The target is a STAS domain-containing protein from Planctomycetaceae.

Target sequence: MTVQQGGILQVYHVGPLCVAGFGGRDILDTFSVKDIRDELLELVRDHDCETLALDLTGVKLIPSGMLGLLASMRDLDIEIHLYNPSDDIRDVLEITKLNQFMQLHDVEIPY

Starting nanobody, numbered sequentially along the chain: QWQLVESGGGLVQAGGSLRLSCTASGFTVDDKVMGWYRQTAGNEREWVAFIFSPNVSEYADSVKGRFTISRDNAKNTVYLQMNSLKPEDTAVYYCAALLADYSGRRRYHLYWGQGTPVTVSS

Here is the predicted structure of the unmutated complex.
Amino acid sequence: MTVQQGGILQVYHVGPLCVAGFGGRDILDTFSVKDIRDELLELVRDHDCETLALDLTGVKLIPSGMLGLLASMRDLDIEIHLYNPSDDIRDVLEITKLNQFMQLHDVEIPY
Amino acid sequence: QWQLVESGGGLVQAGGSLRLSCTASGFTVDDKVMGWYRQTAGNEREWVAFIFSPNVSEYADSVKGRFTISRDNAKNTVYLQMNSLKPEDTAVYYCAALLADYSGRRRYHLYWGQGTPVTVSS
Repeated sequence: MTVQQGGILQVYHVGPLCVAGFGGRDILDTFSVKDIRDELLELVRDHDCETLALDLTGVKLIPSGMLGLLASMRDLDIEIHLYNPSDDIRDVLEITKLNQFMQLHDVEIPY
Repeated sequence: QWQLVESGGGLVQAGGSLRLSCTASGFTVDDKVMGWYRQTAGNEREWVAFIFSPNVSEYADSVKGRFTISRDNAKNTVYLQMNSLKPEDTAVYYCAALLADYSGRRRYHLYWGQGTPVTVSS
């Protein structure tokens, strides 16, 4: 288990499967989209990630820049799993067609 | 006051090209998910393309390879370049912006322009 000091992501597992969350925090009001994007890119690149599982517990809305980052991961052949997305997040993924490229789960992330 | 104004529609022969423009005022396009939809009479609006910040694009299967969405942040404008047009591309084309309301109940919604008609003749 990797802990990022002063970081945005709580990283639970690294490798071909990377597992991370936001600690139950609402990220919209607290963190820069650039900083979230940079931490996610570092995570997936530094660990040769093939699957990224994100725990969205507590996250109310996803910033537009993060939607673009998630969309770009399809071009990197990274499979995306989202755990406990809010109803509004589910709606925006459907509106933007990103739900076709992701797995959504209504259960606690298994870590 | 937020506004989206589409232009560039018209009549074109099958196989031809058009470029649609969508100019925004009241917000900047560069940090939004922007898109195009189209609608024929008696049908629901059909998604055509999205462009995500900073520059990731997605397309409906029916237009992939023929249409290109792009963004000019200096002009606060989004474009849809439509090539190899077919009669089934005939529709009113709407620009859309994905907006989030962070006050009150937090929600996403699509904000629409007024539309620009495109007719592709045989």

All structures here, and all verdicts on binding, are computed rather than measured.

Mutant 1 is D31Y/F50T/S53T. In the starting design, the initial baseline, CDR2 residue F50 rests against target I95 and T96, while D31 in CDR1 and S53 in CDR2 graze the helix around target S64. Predicted affinity following these substitutions turns out far lower. No reliable pose emerges. Losing the F50 ring is a plausible cause, but the other substitutions may share the blame.

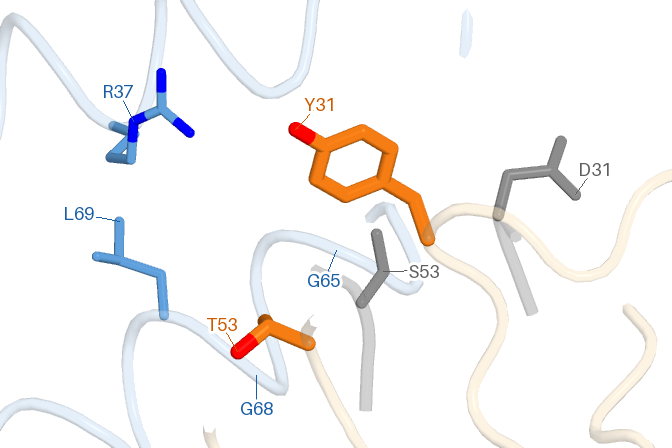
S53T and D31Y, with old side chains in gray, new ones in orange, and target R37, G65, G68 and L69 in blue. In every panel, a dashed line is a polar contact in that particular model; only those that persist from model to model count as bonds in the text.

Mutant 2 is S57D/Y108M. S57 in CDR2 brushes target R74, while Y108 in CDR3 lies against target L61, D88 and V92 and hydrogen-bonds to the I62 backbone. In the model, this variant looks like a much worse binder than the baseline. It cannot be placed confidently. Methionine has neither the ring nor the hydroxyl of tyrosine, which may explain the drop.

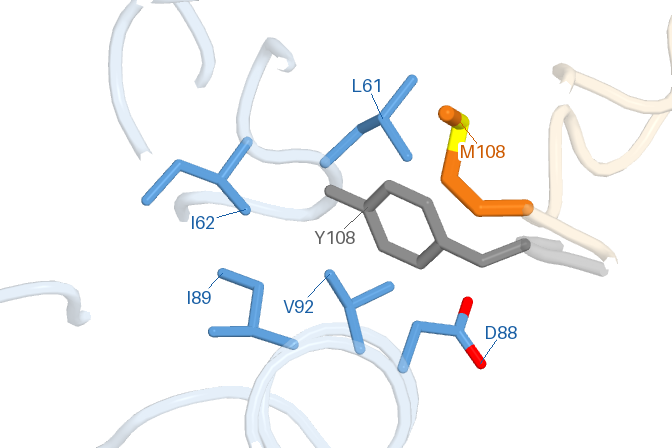
Y108M with target L61, I62, D88, I89 and V92.

Mutant 3 is D31T/Y102N. D31 only skims target S64, whereas Y102 in CDR3 covers target loop residues L28 and L61. What the pair produces is weaker predicted binding, so the baseline stays. The pose is uncertain, but a small, polar asparagine is probably a poor partner for two leucines.

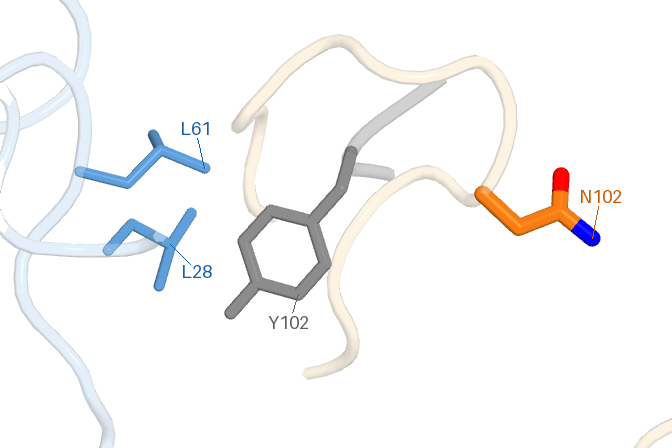
Y102N overlaid on the baseline pose, beside target L28 and L61.

Mutant 4 is P54E/S103Y. Neither P54 in CDR2 nor S103 in CDR3 touches the target consistently. The calculation suggests better binding, and this becomes the baseline. E54 forms a salt bridge with target R37, and binder S53 gains a hydrogen bond to the target G65 backbone, although binder R106 loses its bridge to target D26. Since Y103 finds no lasting contact, the new charge pair is the likelier source of the gain.

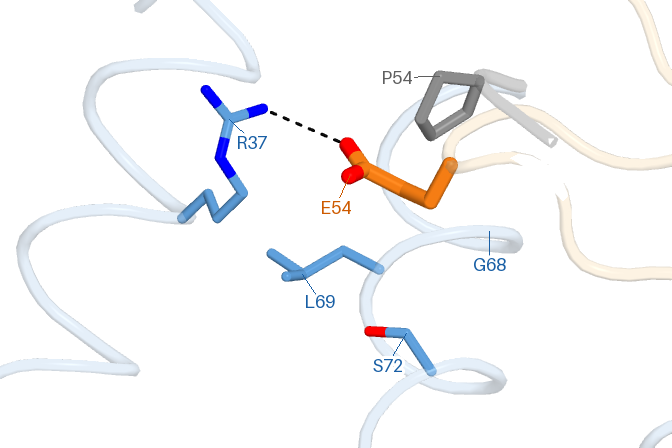
P54E with target R37, G68, L69 and S72.

Mutant 5 is F52Y/E54P/R106Y. F52 in CDR2 sits among target L67, G68, T96 and L98, E54 pairs with target R37, and R106 in CDR3 grazes target D91 and I95. Modeling suggests that the binder loses affinity. Y52 shifts toward target A71 and hydrogen-bonds to the T96 backbone, and Y106 meets target L28 and K60. However, the R37 bridge disappears, along with the binder's S53 hydrogen bond and Y102 packing. These losses seem to outweigh the new contacts.

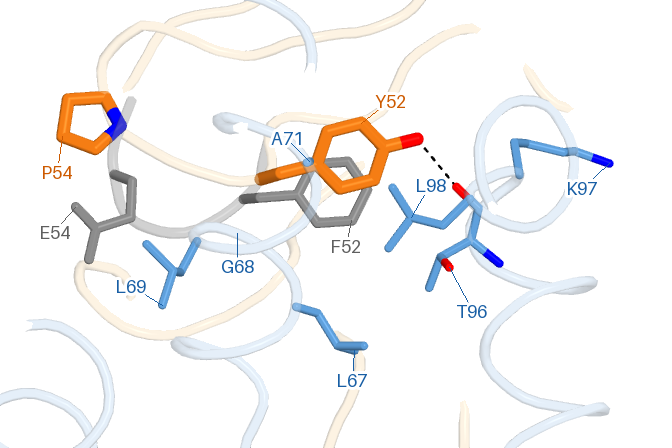
F52Y and E54P with target L67, G68, A71, T96 and L98.

Mutant 6 is D31L/S53Y/E58K. D31 lightly touches target S64, S53 bonds to the target G65 backbone, and E58 in CDR2 forms a salt bridge with target R74. This variant is expected to bind less avidly than the baseline. The L31 backbone bonds to target S64, Y53 leans on target V33 and G65, and K58 reaches target F101. The new packing may not repay the lost polar contacts, especially as binder Y102 also leaves target L61.

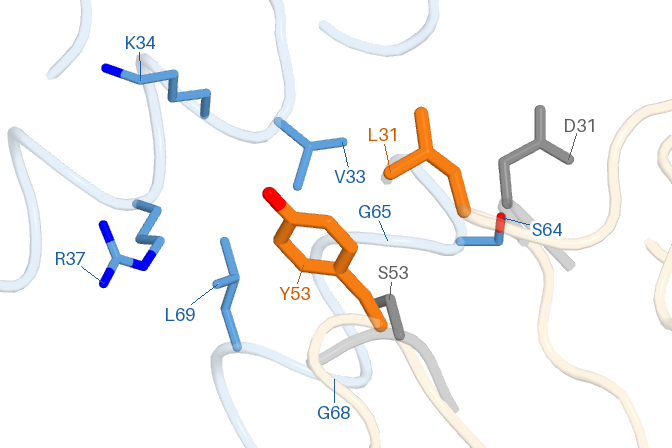
S53Y and D31L with target V33, R37, S64 and G65.

Mutant 7 is F50L/S53K/R105H. F50 spans target I95, T96 and K97, S53 bonds to target G65, and R105 in CDR3 just reaches target D88. Computed affinity after these substitutions turns out far lower. There is no dependable pose to inspect. As in mutant 1, F50 and S53 change together, suggesting that at least one of them matters.

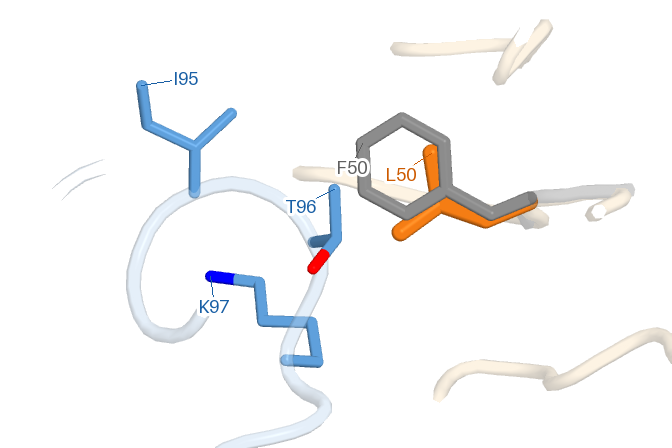
F50L overlaid on the baseline pose, beside target I95, T96 and K97.

Mutant 8 is S57T/E58I. S57 has no stable contact in this baseline, and E58 pairs with target R74. In the prediction, the variant looks like a better binder, and both substitutions are carried forward. I58 lies against target K97 and F101, while T57 brushes target R74. The binder's D31 backbone now bonds to target S64, and its R106 and R107 form salt bridges with target D29 and D88, respectively. Nonpolar packing may suit position 58 better than a salt bridge, whose charges are costly to strip of water.

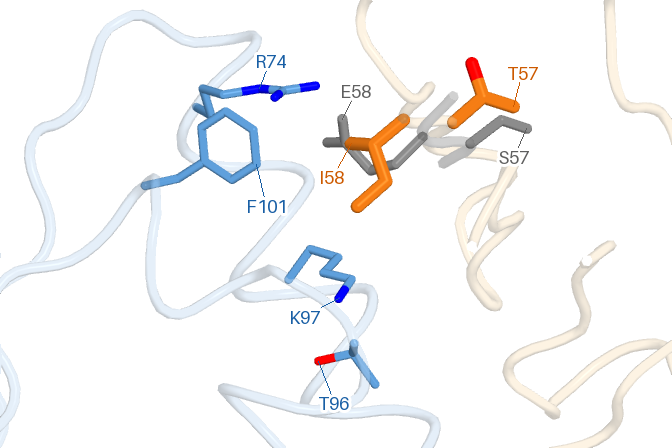
E58I and S57T with target R74, T96, K97 and F101.

Mutant 9 is T57Q/L98F/R106Y. T57 skims target R74, binder L98 in CDR3 rests on target V92, and R106 pairs with target D29. What the combination produces is much weaker predicted binding. The Q57 backbone bonds to target R74, F98 spreads over target V92, I95 and T96, and Y106 meets target L61. The D29 bridge is gone, as is one between binder R107 and target D91. Lost charge pairs or a poorly fitting ring at 98 could be responsible.

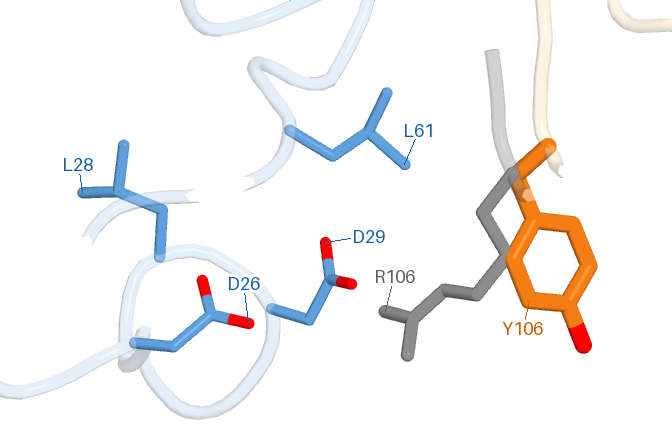
R106Y with target D26, L28, D29 and L61.

Mutant 10 is K32E/F52W. K32 in CDR1 grazes target S64, and F52 occupies the patch formed by target L67, G68, T96 and L98. The calculation suggests far poorer binding. Both new residues keep the old partners, but binder D31, F50 and I58 lose contact with target S64, I95 and K97, respectively. The larger indole may push the surrounding interface apart, though the charge reversal at 32 could also contribute.

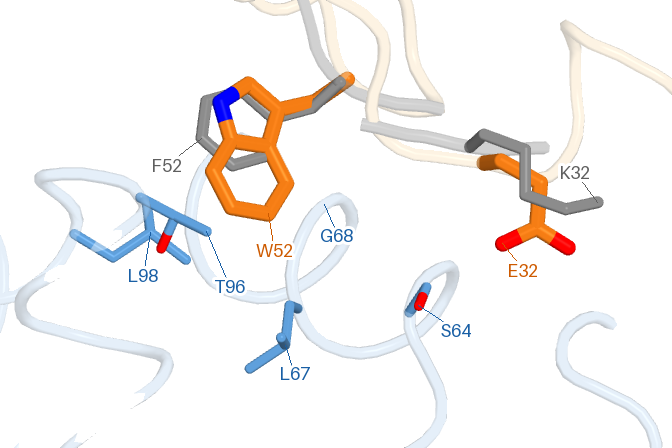
F52W and K32E with target S64, L67, G68, T96 and L98.

Mutant 11 is F52N/S53Q/Y108K. F52 fills its largely nonpolar patch, S53 bonds to target G65, and Y108 contacts target L61, S64 and V92 while bonding to the I62 and S64 backbones. Modeling suggests that the binder loses a great deal of affinity. No convincing complex forms, plausibly because two well-packed aromatic rings give way to polar side chains at once.

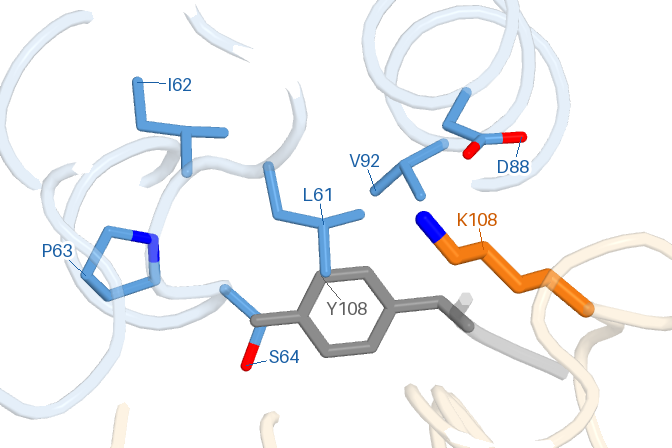
Y108K with target L61, I62, S64, D88 and V92.

Mutant 12 is D31E/L98T. D31 bonds through its backbone to target S64, and binder L98 touches target V92. This variant is predicted to bind far less avidly than the baseline. E31 keeps the backbone bond, but T98 leaves V92 and only brushes target T96. Binder Y102 also loses target L28, R106 its salt bridge, and Y108 its bond to target S64. The leucine may therefore help hold CDR3 in position.

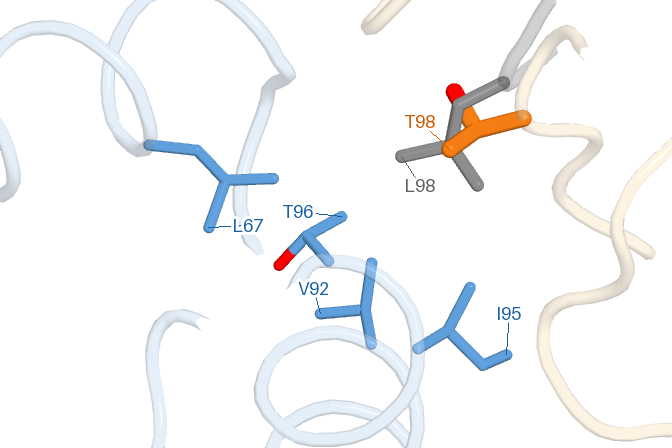
L98T with target L67, V92, I95 and T96.

Mutant 13 is F52M/R105K. F52 contacts target L67, G68, T96 and L98, and R105 pairs with target D88 in this baseline. Predicted affinity turns out about unchanged, and the baseline is kept. M52 retains target G68 and L98, while K105 makes no consistent contact. Binder V33 now meets target T96, and binder S53 adds packing with target G65 and a bond to the G68 backbone. Flexible, nonpolar methionine seems an adequate stand-in, perhaps because its neighbors compensate.

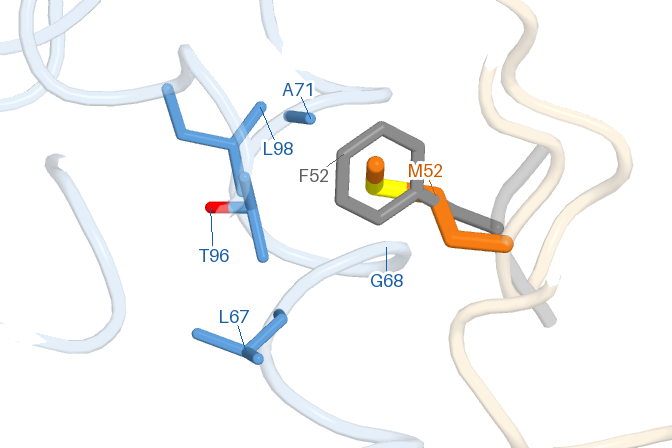
F52M with target L67, G68, A71, T96 and L98.

Mutant 14 is V29I/L99G/G104E. V29 is in CDR1, L99 and G104 are in CDR3, and none has a steady partner on the target. In the model, the variant looks like a better binder, and it becomes the baseline. The new residues also stay off the target. Binder Y108 regains target D88, while the binder-to-target links D31–S64, R106–D29 and R107–D91 are lost. These contacts do not explain the gain; an effect on loop shape is possible.

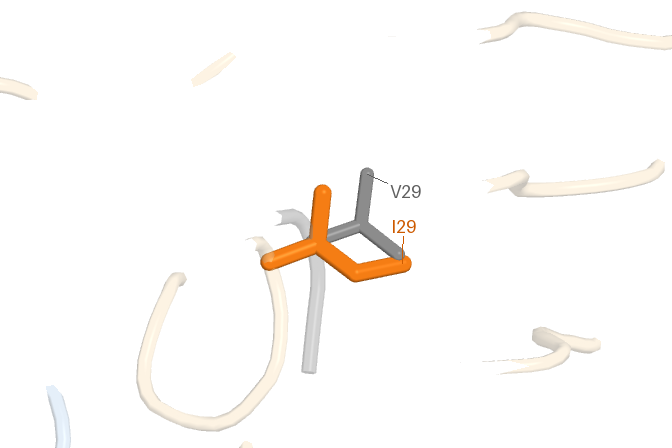
V29I, with no target residue near enough to draw.

Mutant 15 is F52Q/L98Y. F52 sits on target L67, G68, T96 and L98, and the binder's own L98 on target V92. What the pair produces is much weaker computed binding. The binder cannot be positioned reliably. A polar amide on the nonpolar patch and a bulky ring at 98 are both plausible causes.

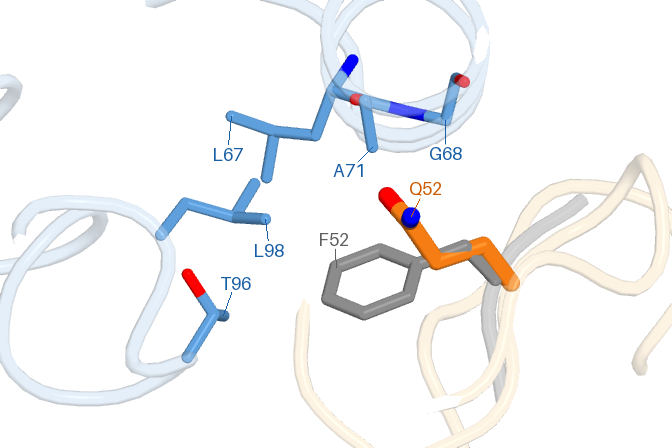
F52Q overlaid on the baseline pose, beside target L67, G68, A71, T96 and L98.

Mutant 16 is V33I/E54G. Binder V33 in CDR1 lightly touches target S64, L67 and T96, while E54 pairs with target R37 and lies along G68, L69 and S72. The calculation suggests far poorer binding. I33 settles against target L67 and T96, but G54 holds no contact and binder F52 loses target L67. Removing the glutamate probably hurts, in line with mutant 5, though I33 may also crowd F52.

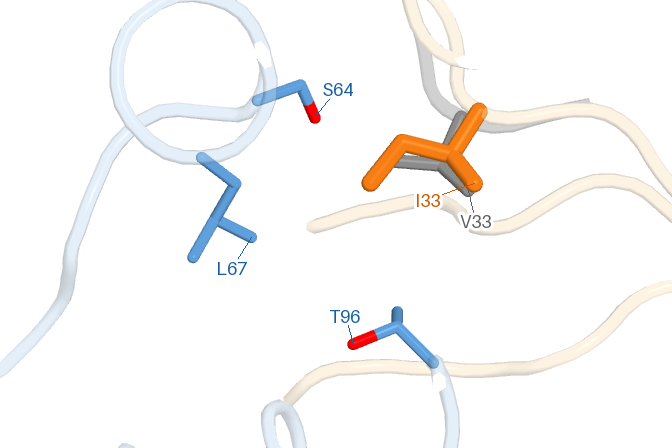
V33I with target S64, L67 and T96.

The best design is mutant 14, which carries V29I/P54E/S57T/E58I/L99G/S103Y/G104E. It is predicted to bind far better than the start, with a confidently modeled interface.

Final sequence: QWQLVESGGGLVQAGGSLRLSCTASGFTIDDKVMGWYRQTAGNEREWVAFIFSENVTIYADSVKGRFTISRDNAKNTVYLQMNSLKPEDTAVYYCAALGADYYERRRYHLYWGQGTPVTVSS

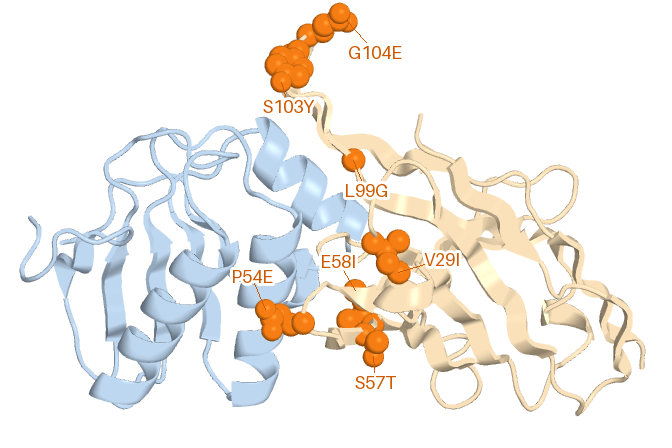
The final complex, with the target in pale blue, the binder in pale orange and side chains that differ from the start as orange spheres.

The predictions favor a binder that covers the target's helical face with nonpolar side chains, although no substitution is tested alone and each assignment is an inference. Binder W47, F50 and L110 cover target I95 to K97, and isoleucine at 58 extends that surface to target F101. Position 52 suits phenylalanine and appears to tolerate methionine. In CDR3, the favored residues are leucine at 98 against target V92, tyrosine at 102 over target L28 and L61, and tyrosine at 108, which combines packing with a bond to the target I62 backbone.

Around this core, the models favor glutamate at 54 facing target R37 and a small serine at 53 bonding to the target G65 backbone. Arginines at 106 and 107 meet acidic target residues, D26 and D88 in the final complex, though their partners shift between designs.

The predictions argue against polar or larger residues at 52, bulkier ones at 53, removing the rings at 50, 102 or 108, and trading leucine at 98 for an aromatic or threonine. Added contacts alone are a poor guide, since several disfavored mutants gain them locally while losing others across the interface.